Substitutions in a minibinder against an ACT domain-containing protein

The target was an ACT domain-containing protein from Thermodesulfobacteriota.

Target sequence: MLIKISQCCKPVPGDEVIGFITTGVGISVHKATCPSLLATDPIRWVEVNWSGDIQGRHRTELFLRAEDRKNLLADISSLISSDDADVVEFSSRTTAENIAEFRVVLEITDRDHLQKLLVHLQQMPDMIEVRRR

Starting binder sequence: SNAHKEAKAKIKVLLQEIKDDILIAKRLIKKKGKKELLVARRIFRQIRKDARKIKRYVKKGKLSKKERKRTIRRLRRFLRIVRKLKRIVDNA

Predicted complex (target, then binder):
């Protein structure tokens, strides 16, 4: 039986998790609070725990909103690197109100590592919103 | 100090996560299904982990006396709600 980390909520070690039984792949692992999981048929929910059986990289997706400025992207990238997180995916755009929005997928160690990074990002000048998806 | 600001920020994030998790647990418990109650119990575990972390930040003495009292009062209120919800789950 194959146990994989889901792409919708991308749980990391330290998150409480629930497995969702799939028809062809085995079990996908979701955060216990995952909206996508909670919208499914509960008969398919099973208990799982963090162990060597869960396959996948420990990735998380962040959404950032900040007032755009010179060096904003460089400062975000430098902070993420200095907190020992690796960027896997990154996209950005600027809205009409000079607000920069970023979608960032990171590889991190565990929930404590993620929470430290979130705090540091929230403390950046001009940062409006940092949230985990 | 930077340490003071960091502790306040971490506590703020954790308290918001606890609040959100309580709301989700309440919705699951109202459905009263066996699987929903199982997931609610997992959410209670997450809340307890977050509460222990908050207590550690408070204990390390980085907050003012007023801030510590306010934080502990909020945390106790949330944990009282969780205890009531857990009794409902245990008696179902």
């Amino acid at each position: 039986m194959l146990i994989k980390i889901s792409q919708c909520c991308k749980p990391v070690p330290g998150d409480e998790v629930i497995g969702f039984i799939t028809t062809g792949v085995g079990i996908s692992v979701h955060k216990a609070t995952c909206p996508s999981l909670l919208a499914t048929d509960p008969i398919r929910w099973v208990e799982v725990n963090w162990s060597g059986d869960i396959q996948g990289r420990h990735r998380t997706e962040l959404f950032l909103r900040a007032e755009d400025r010179k060096n904003l992207l460089a400062d975000i990238s430098s902070l993420i690197s200095s907190d020992d997180a690796d960027v896997v995916e990154f996209s950005s755009r600027t809205t009409a109100e000079n607000i920069a929005e970023f979608r960032v997928v990171l590889e991190i160690t565990d929930r404590d590592h993620l929470q430290k990074l979130l705090v540091h990002l929230q403390q950046m000048p001009d940062m409006i919103e940092v949230r985990r998806r | 100090s930077n340490a003071h600001k960091e502790a306040k920020a971490k506590i703020k994030v954790l308290l918001q996560e606890i609040k959100d998790d309580i709301l989700i647990a309440k919705r699951l418990i109202k459905k009263k299904g066996k699987k929903e109650l199982l997931v609610a119990r997992r959410i209670f575990r997450q809340i307890r982990k977050d509460a222990r972390k908050i207590k550690r930040y408070v204990k390390k003495g980085k907050l003012s006396k007023k801030e510590r009292k306010r934080t502990i009062r909020r945390l106790r209120r949330f944990l009282r709600i969780v205890r009531k919800l857990k009794r409902i789950v245990d008696n179902a």

All structures and binding outcomes reported here were computed rather than measured.

The first step combined L28I, R42Y and R45I, and was predicted to hurt binding severely. In the starting design, the initial template, binder L28 lay against target L38 and W45. Binder R42 formed salt bridges with target E16 and E47 and hydrogen bonds to nearby backbone, while binder R45 also paired with target E16. The variant could not be placed reliably, plausibly because this acidic patch had lost both arginine partners.

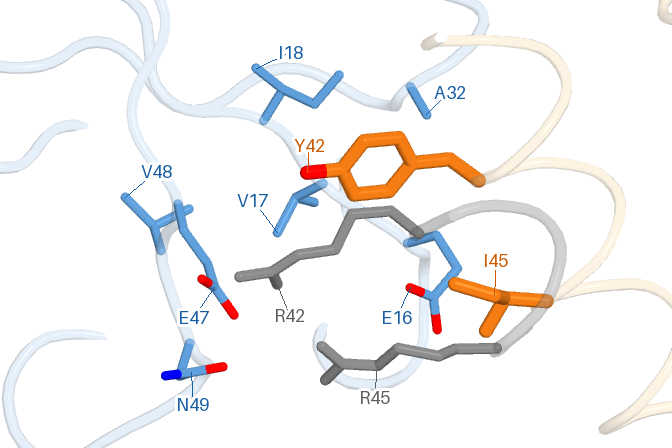
R42Y and R45I near target E16, V17 and E47, with old side chains gray, new ones orange and target residues blue. Only one of the repeated predictions is pictured each time, with dashes for its possible hydrogen bonds; the description keeps to bonds found in a majority of the models.

V39L, Q46Y and K49N together gave a far worse predicted binder. In the template, V39 sat against the hydrophobic target residues I18, A32 and W45, while binder Q46 and K49 engaged the backbone and carboxylate of target E16, respectively. No dependable binding mode emerged to show which substitution was responsible.

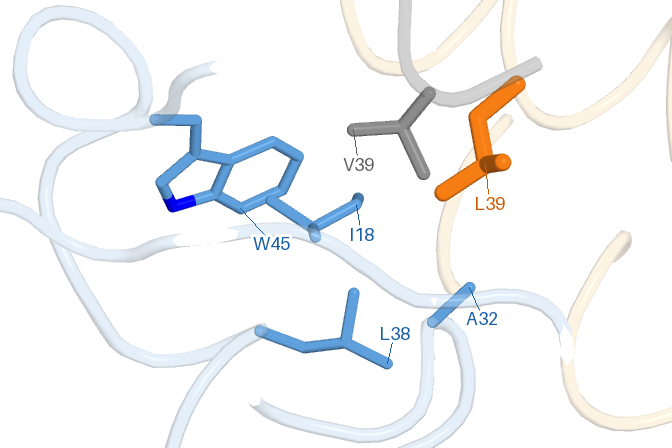
V39L beside target I18, A32, L38 and W45.

The binder was next modified through V39A, I43R and K49R, and its computed affinity fell sharply. Its placement was uncertain, but alanine may have underfilled the hydrophobic patch, and arginine brought a long, charged side chain where binder I43 had rested on target T33.

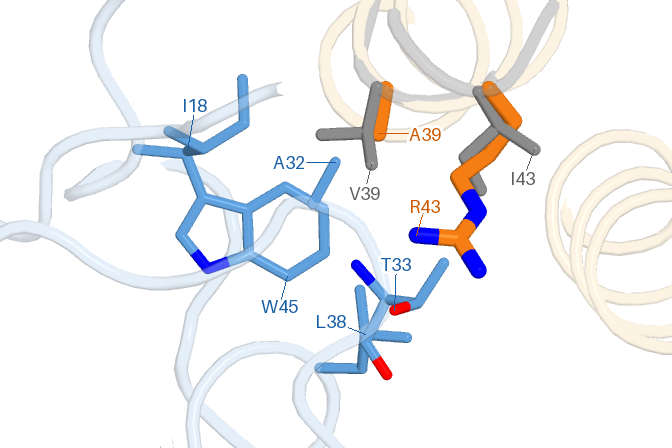
V39A and I43R laid onto the earlier design's pose, near target I18, A32, T33 and W45.

Introducing L28G alone lowered predicted binding. Glycine could not replace the leucine's packing against target L38 and W45, and may also have loosened the first helix. Binder R42 lost its hydrogen bond to the target V17 backbone, and a new bond from binder E6 to target H120 evidently did not compensate.

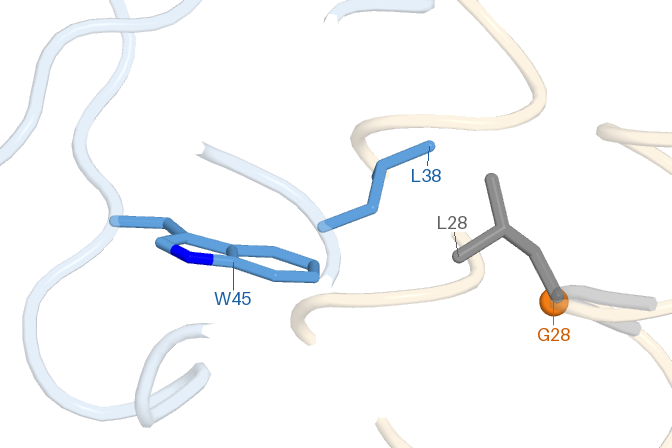
L28G opposite target L38 and W45.

A step with K10M, Q16R and K31R was predicted to help binding. Binder K10 had touched target V119, whereas the flexible, nonpolar methionine covered target Q115 as well. Binder R31 gained a hydrogen bond to the target L38 backbone, and position 16 still made no lasting contact. Binder Q46 and K49 also gained bonds to the target G14 backbone. All three substitutions were carried into the new template.

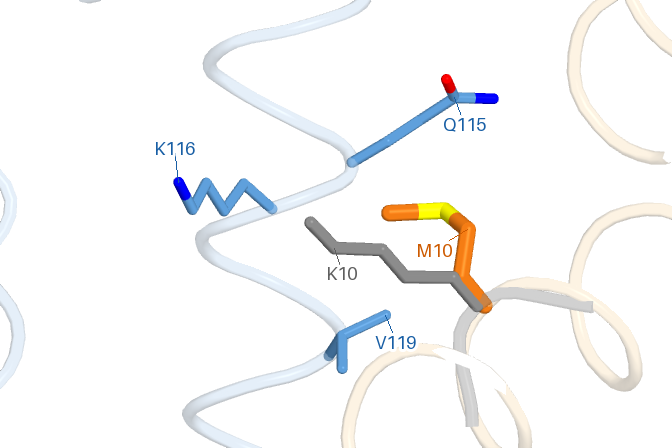
K10M beside target Q115, K116 and V119.

K35F, V39I and K49Q yielded a much poorer binder in the model. Phenylalanine lay against target P42, I43 and W45 but could not donate the lysine's backbone hydrogen bonds. Glutamine replaced the salt bridge to target E16 with a hydrogen bond and lost the link to target G14. Isoleucine additionally reached target L38, but the added nonpolar contact apparently did not repay the losses.

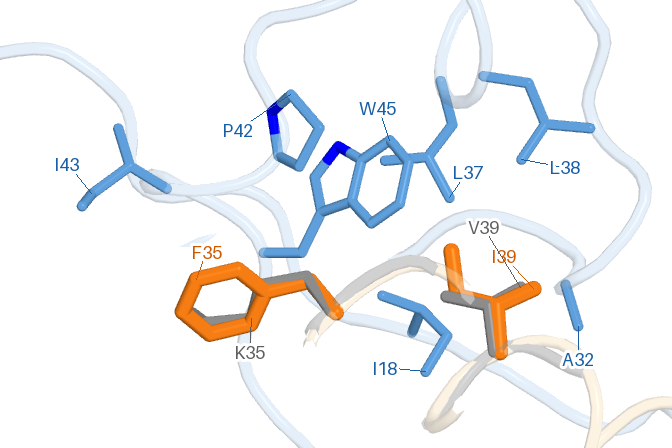
V39I and K35F among target I18, L38, P42, I43 and W45.

With E6D, L38R and K49I, computed affinity held roughly steady, and the template was kept. Binder D6 gained a hydrogen bond to target Q123, while binder R38 only grazed target E47, where the leucine had packed. Binder I49 gave up the bonds to target G14 and E16, suggesting that these were dispensable or offset by the other substitutions.

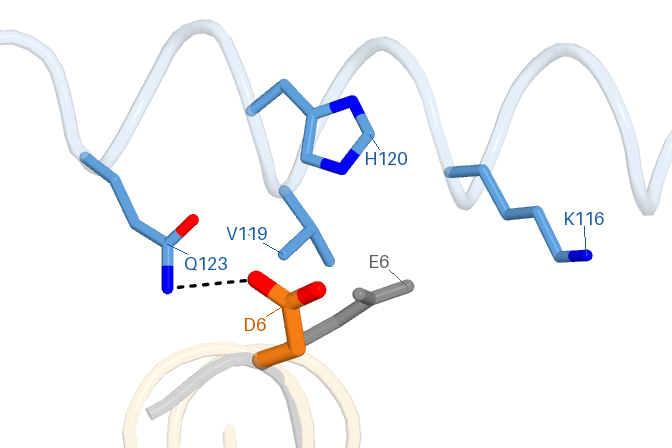
E6D near target V119, H120 and Q123.

Introducing L14H, K35V and Q46H greatly lowered predicted binding and left no credible pose. Binder L14 had been peripheral, whereas binder K35 and Q46 had both bonded to the target backbone. Valine's side chain cannot make such bonds and histidine differs from glutamine in reach and shape, so these were the likelier causes.

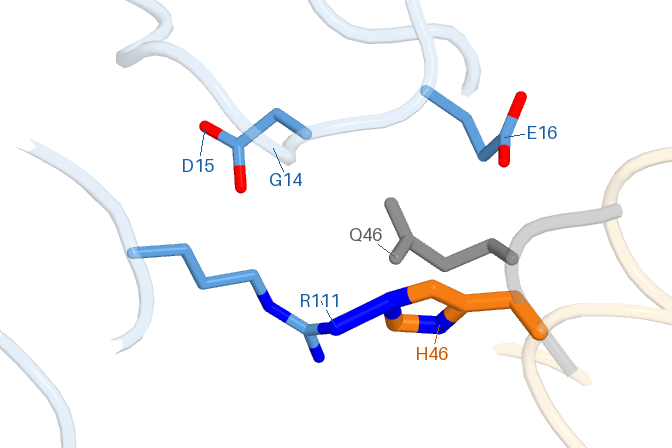
Q46H beside target G14, D15, E16 and R111.

A step with E6W, Q46Y and D50Y was predicted to damage binding badly. It replaced binder D50, which had formed a salt bridge with target R111, and binder Q46, which had fitted against target E16 and R111. Aromatic rings may have crowded this polar site, although the complex was too uncertain to confirm it.

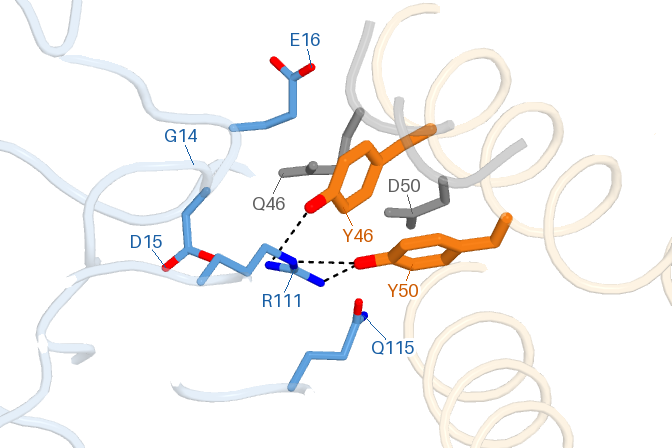
Q46Y and D50Y near target G14, E16, R111 and Q115.

V13I gave a better predicted binder and was added to the template. Valine had only brushed target V119 and Q122, whereas isoleucine, one carbon larger, packed against target L118 and V119. Binder E6 also settled onto target V119. The gain probably reflected fuller burial of this hydrophobic face of the target helix.

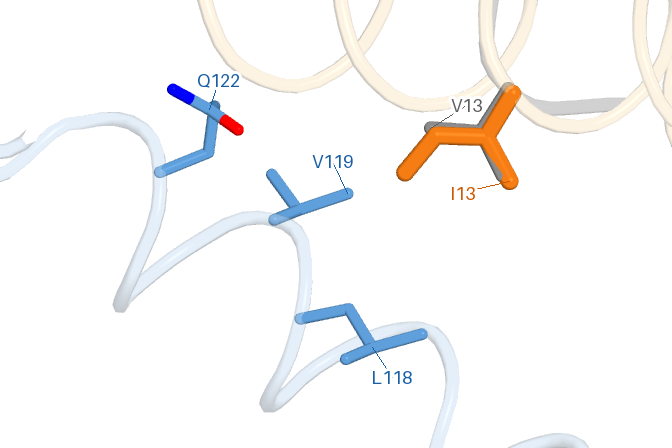
V13I facing target L118, V119 and Q122.

The binder was then modified through V39L alone, and its modelled affinity barely moved, so valine was retained. Leucine met the same target residues, I18, A32 and W45. This tolerance suggested that Q46Y or K49N had driven the loss in the second step.

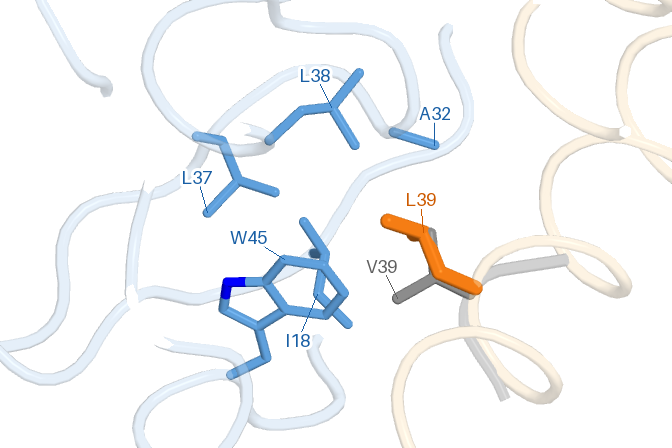
V39L with target I18, A32, L37, L38 and W45.

Introducing I24S left predicted binding essentially intact and was not carried forward. Serine touched target T33 as isoleucine had, so this contact did not appear to require a large hydrophobic group.

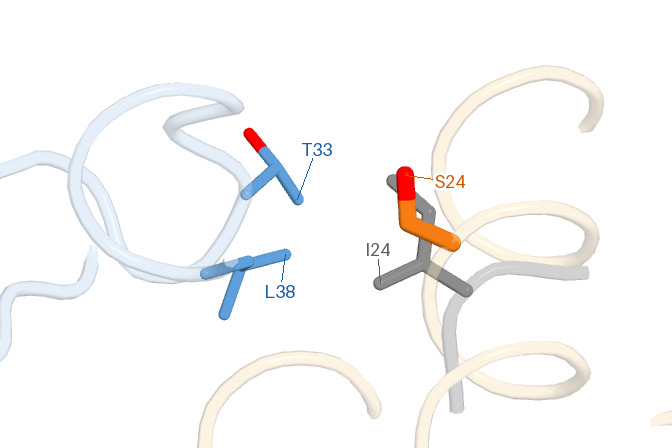
I24S near target T33 and L38.

A step with A9V, L38Y and K53Y was predicted to hurt binding. Binder V9 lost the alanine's contact with target V119, and binder Y53 traded the salt bridge with target D112 for a hydrogen bond and packing. Binder Y38 added contact with target I18, but binder R42 lost its links to target V17 and E47. The lost charge pairs may have outweighed the new aromatic contacts.

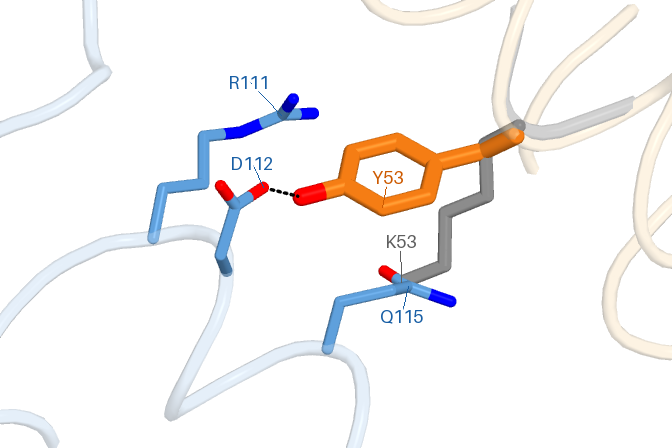
K53Y near target R111, D112 and Q115, with the old binder laid onto the new pose.

The reversion R31K produced no appreciable change in computed binding, although it removed the hydrogen bond to the target L38 backbone. The fifth step's gain therefore probably came from K10M or Q16R, with the contacts pointing to the methionine. The template kept R31.

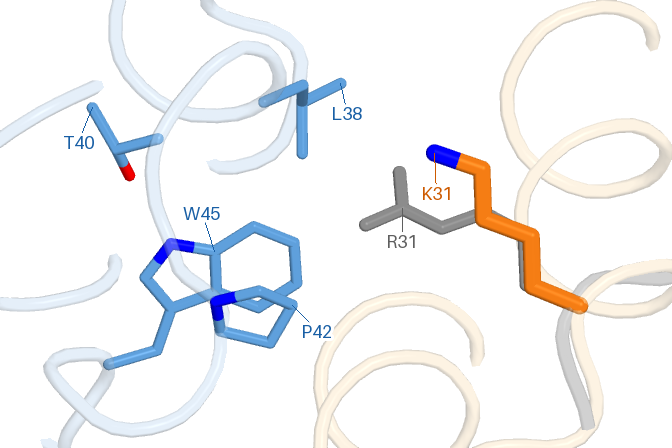
R31K near target L38, T40, P42 and W45.

When the binder was modified through Q46R, its predicted affinity fell. Glutamine had hydrogen-bonded to the backbone of target G14 and E16. Arginine lost these bonds and placed a positive charge beside target R111, which probably repelled it. Binder K49 also lost its bond to target G14.

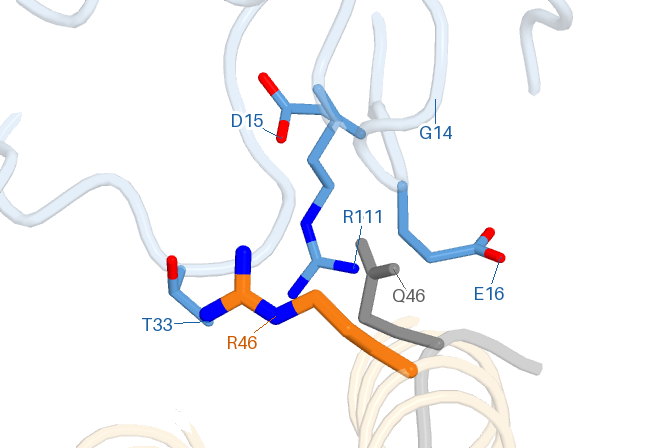
Q46R beside target G14, D15, E16 and R111.

Introducing E6S, E36K and Q46K steeply lowered modelled binding. Like arginine, lysine at binder position 46 forfeited the backbone bonds and sat near target R111. Binder S6 largely withdrew from target V119, while binder K36 stayed against target P42 and W45. Binder K5, L28 and L38 also lost contacts, so charge repulsion may have been only part of the cause.

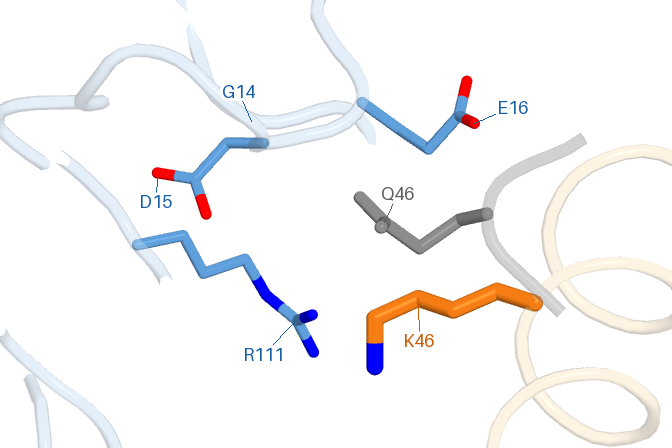
Q46K near target G14, D15, E16 and R111.

D21G appeared binding-neutral in the prediction and was not adopted. The aspartate had only skimmed target T33, so glycine, which made no lasting contact, presumably had little to lose at the interface.

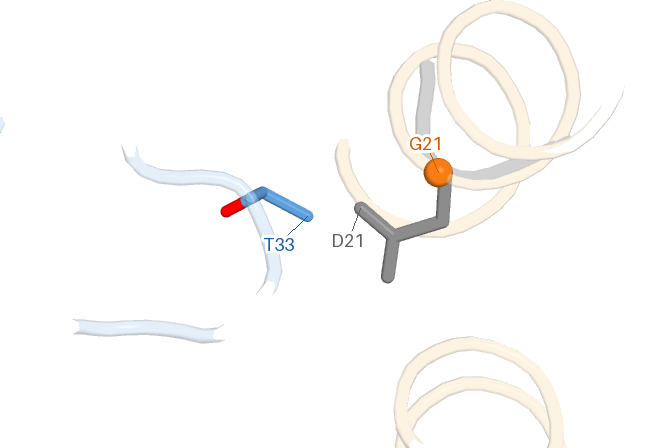
D21G opposite target T33.

L38Q gave about the same predicted binding, and leucine was kept. Packing against target E47 mostly disappeared, and binder K35 lost its bond to the target I43 backbone. As with L38R, the result suggested that this leucine contributed little.

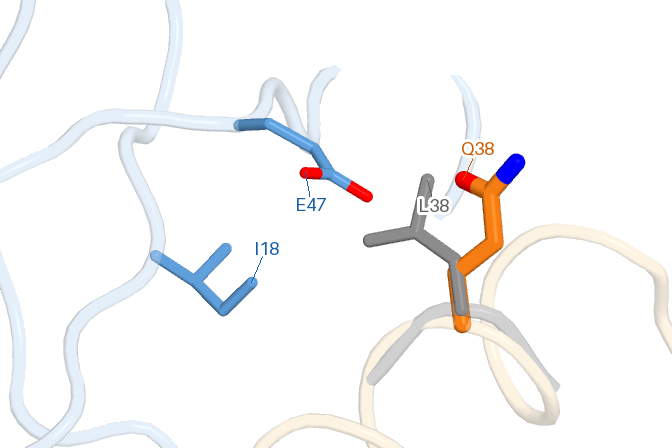
L38Q beside target I18 and E47.

With E6D alone, computed affinity held steady and the template was unchanged. The shorter acid still rested on target V119, preserving both the charge and the contact.

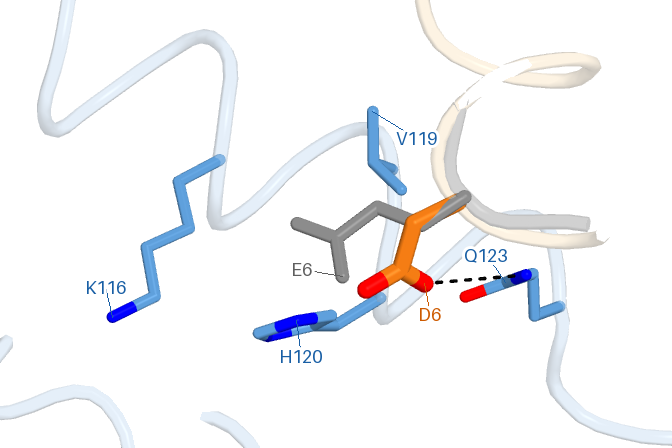
E6D alongside target K116, V119, H120 and Q123.

The best design carried K10M, V13I, Q16R and K31R. It was predicted to bind far better than the starting design, with a confidently modelled interface.

Final binder sequence: SNAHKEAKAMIKILLREIKDDILIAKRLIKRKGKKELLVARRIFRQIRKDARKIKRYVKKGKLSKKERKRTIRRLRRFLRIVRKLKRIVDNA

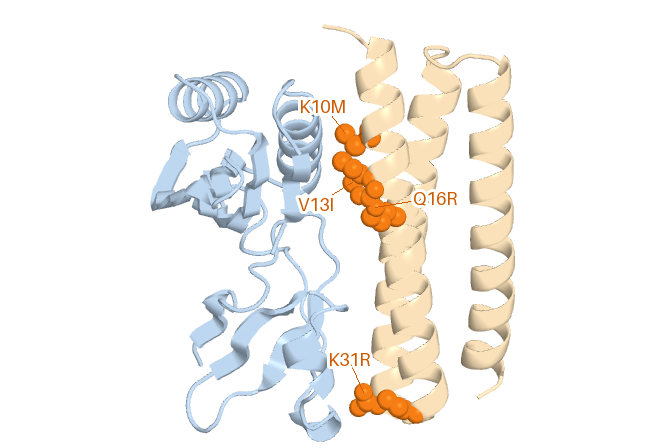
The final complex, with the target pale blue, the binder pale orange and side chains that differ from the start as orange spheres.

Overall, the predictions favored aliphatic packing from the binder's first helix: isoleucine at position 13 and probably methionine at 10 around target V119, and leucine at 28 against target L38 and W45. On the second helix, valine or leucine at 39 suited the patch formed by target I18, A32 and W45. At binder position 46, they favored a neutral glutamine able to hydrogen-bond to the target backbone. Combined substitutions supported, less directly, keeping binder K35 for backbone bonding, binder R42 and R45 for the acidic patch around target E16, binder D50 for target R111, and binder K53 for target D112. Binder positions 6, 21, 24, 31 and 38 tolerated the single substitutions tried. The predictions disfavored positive charge at position 46, removal of the side chain at 28, and combinations that put aromatic rings in place of the polar anchors.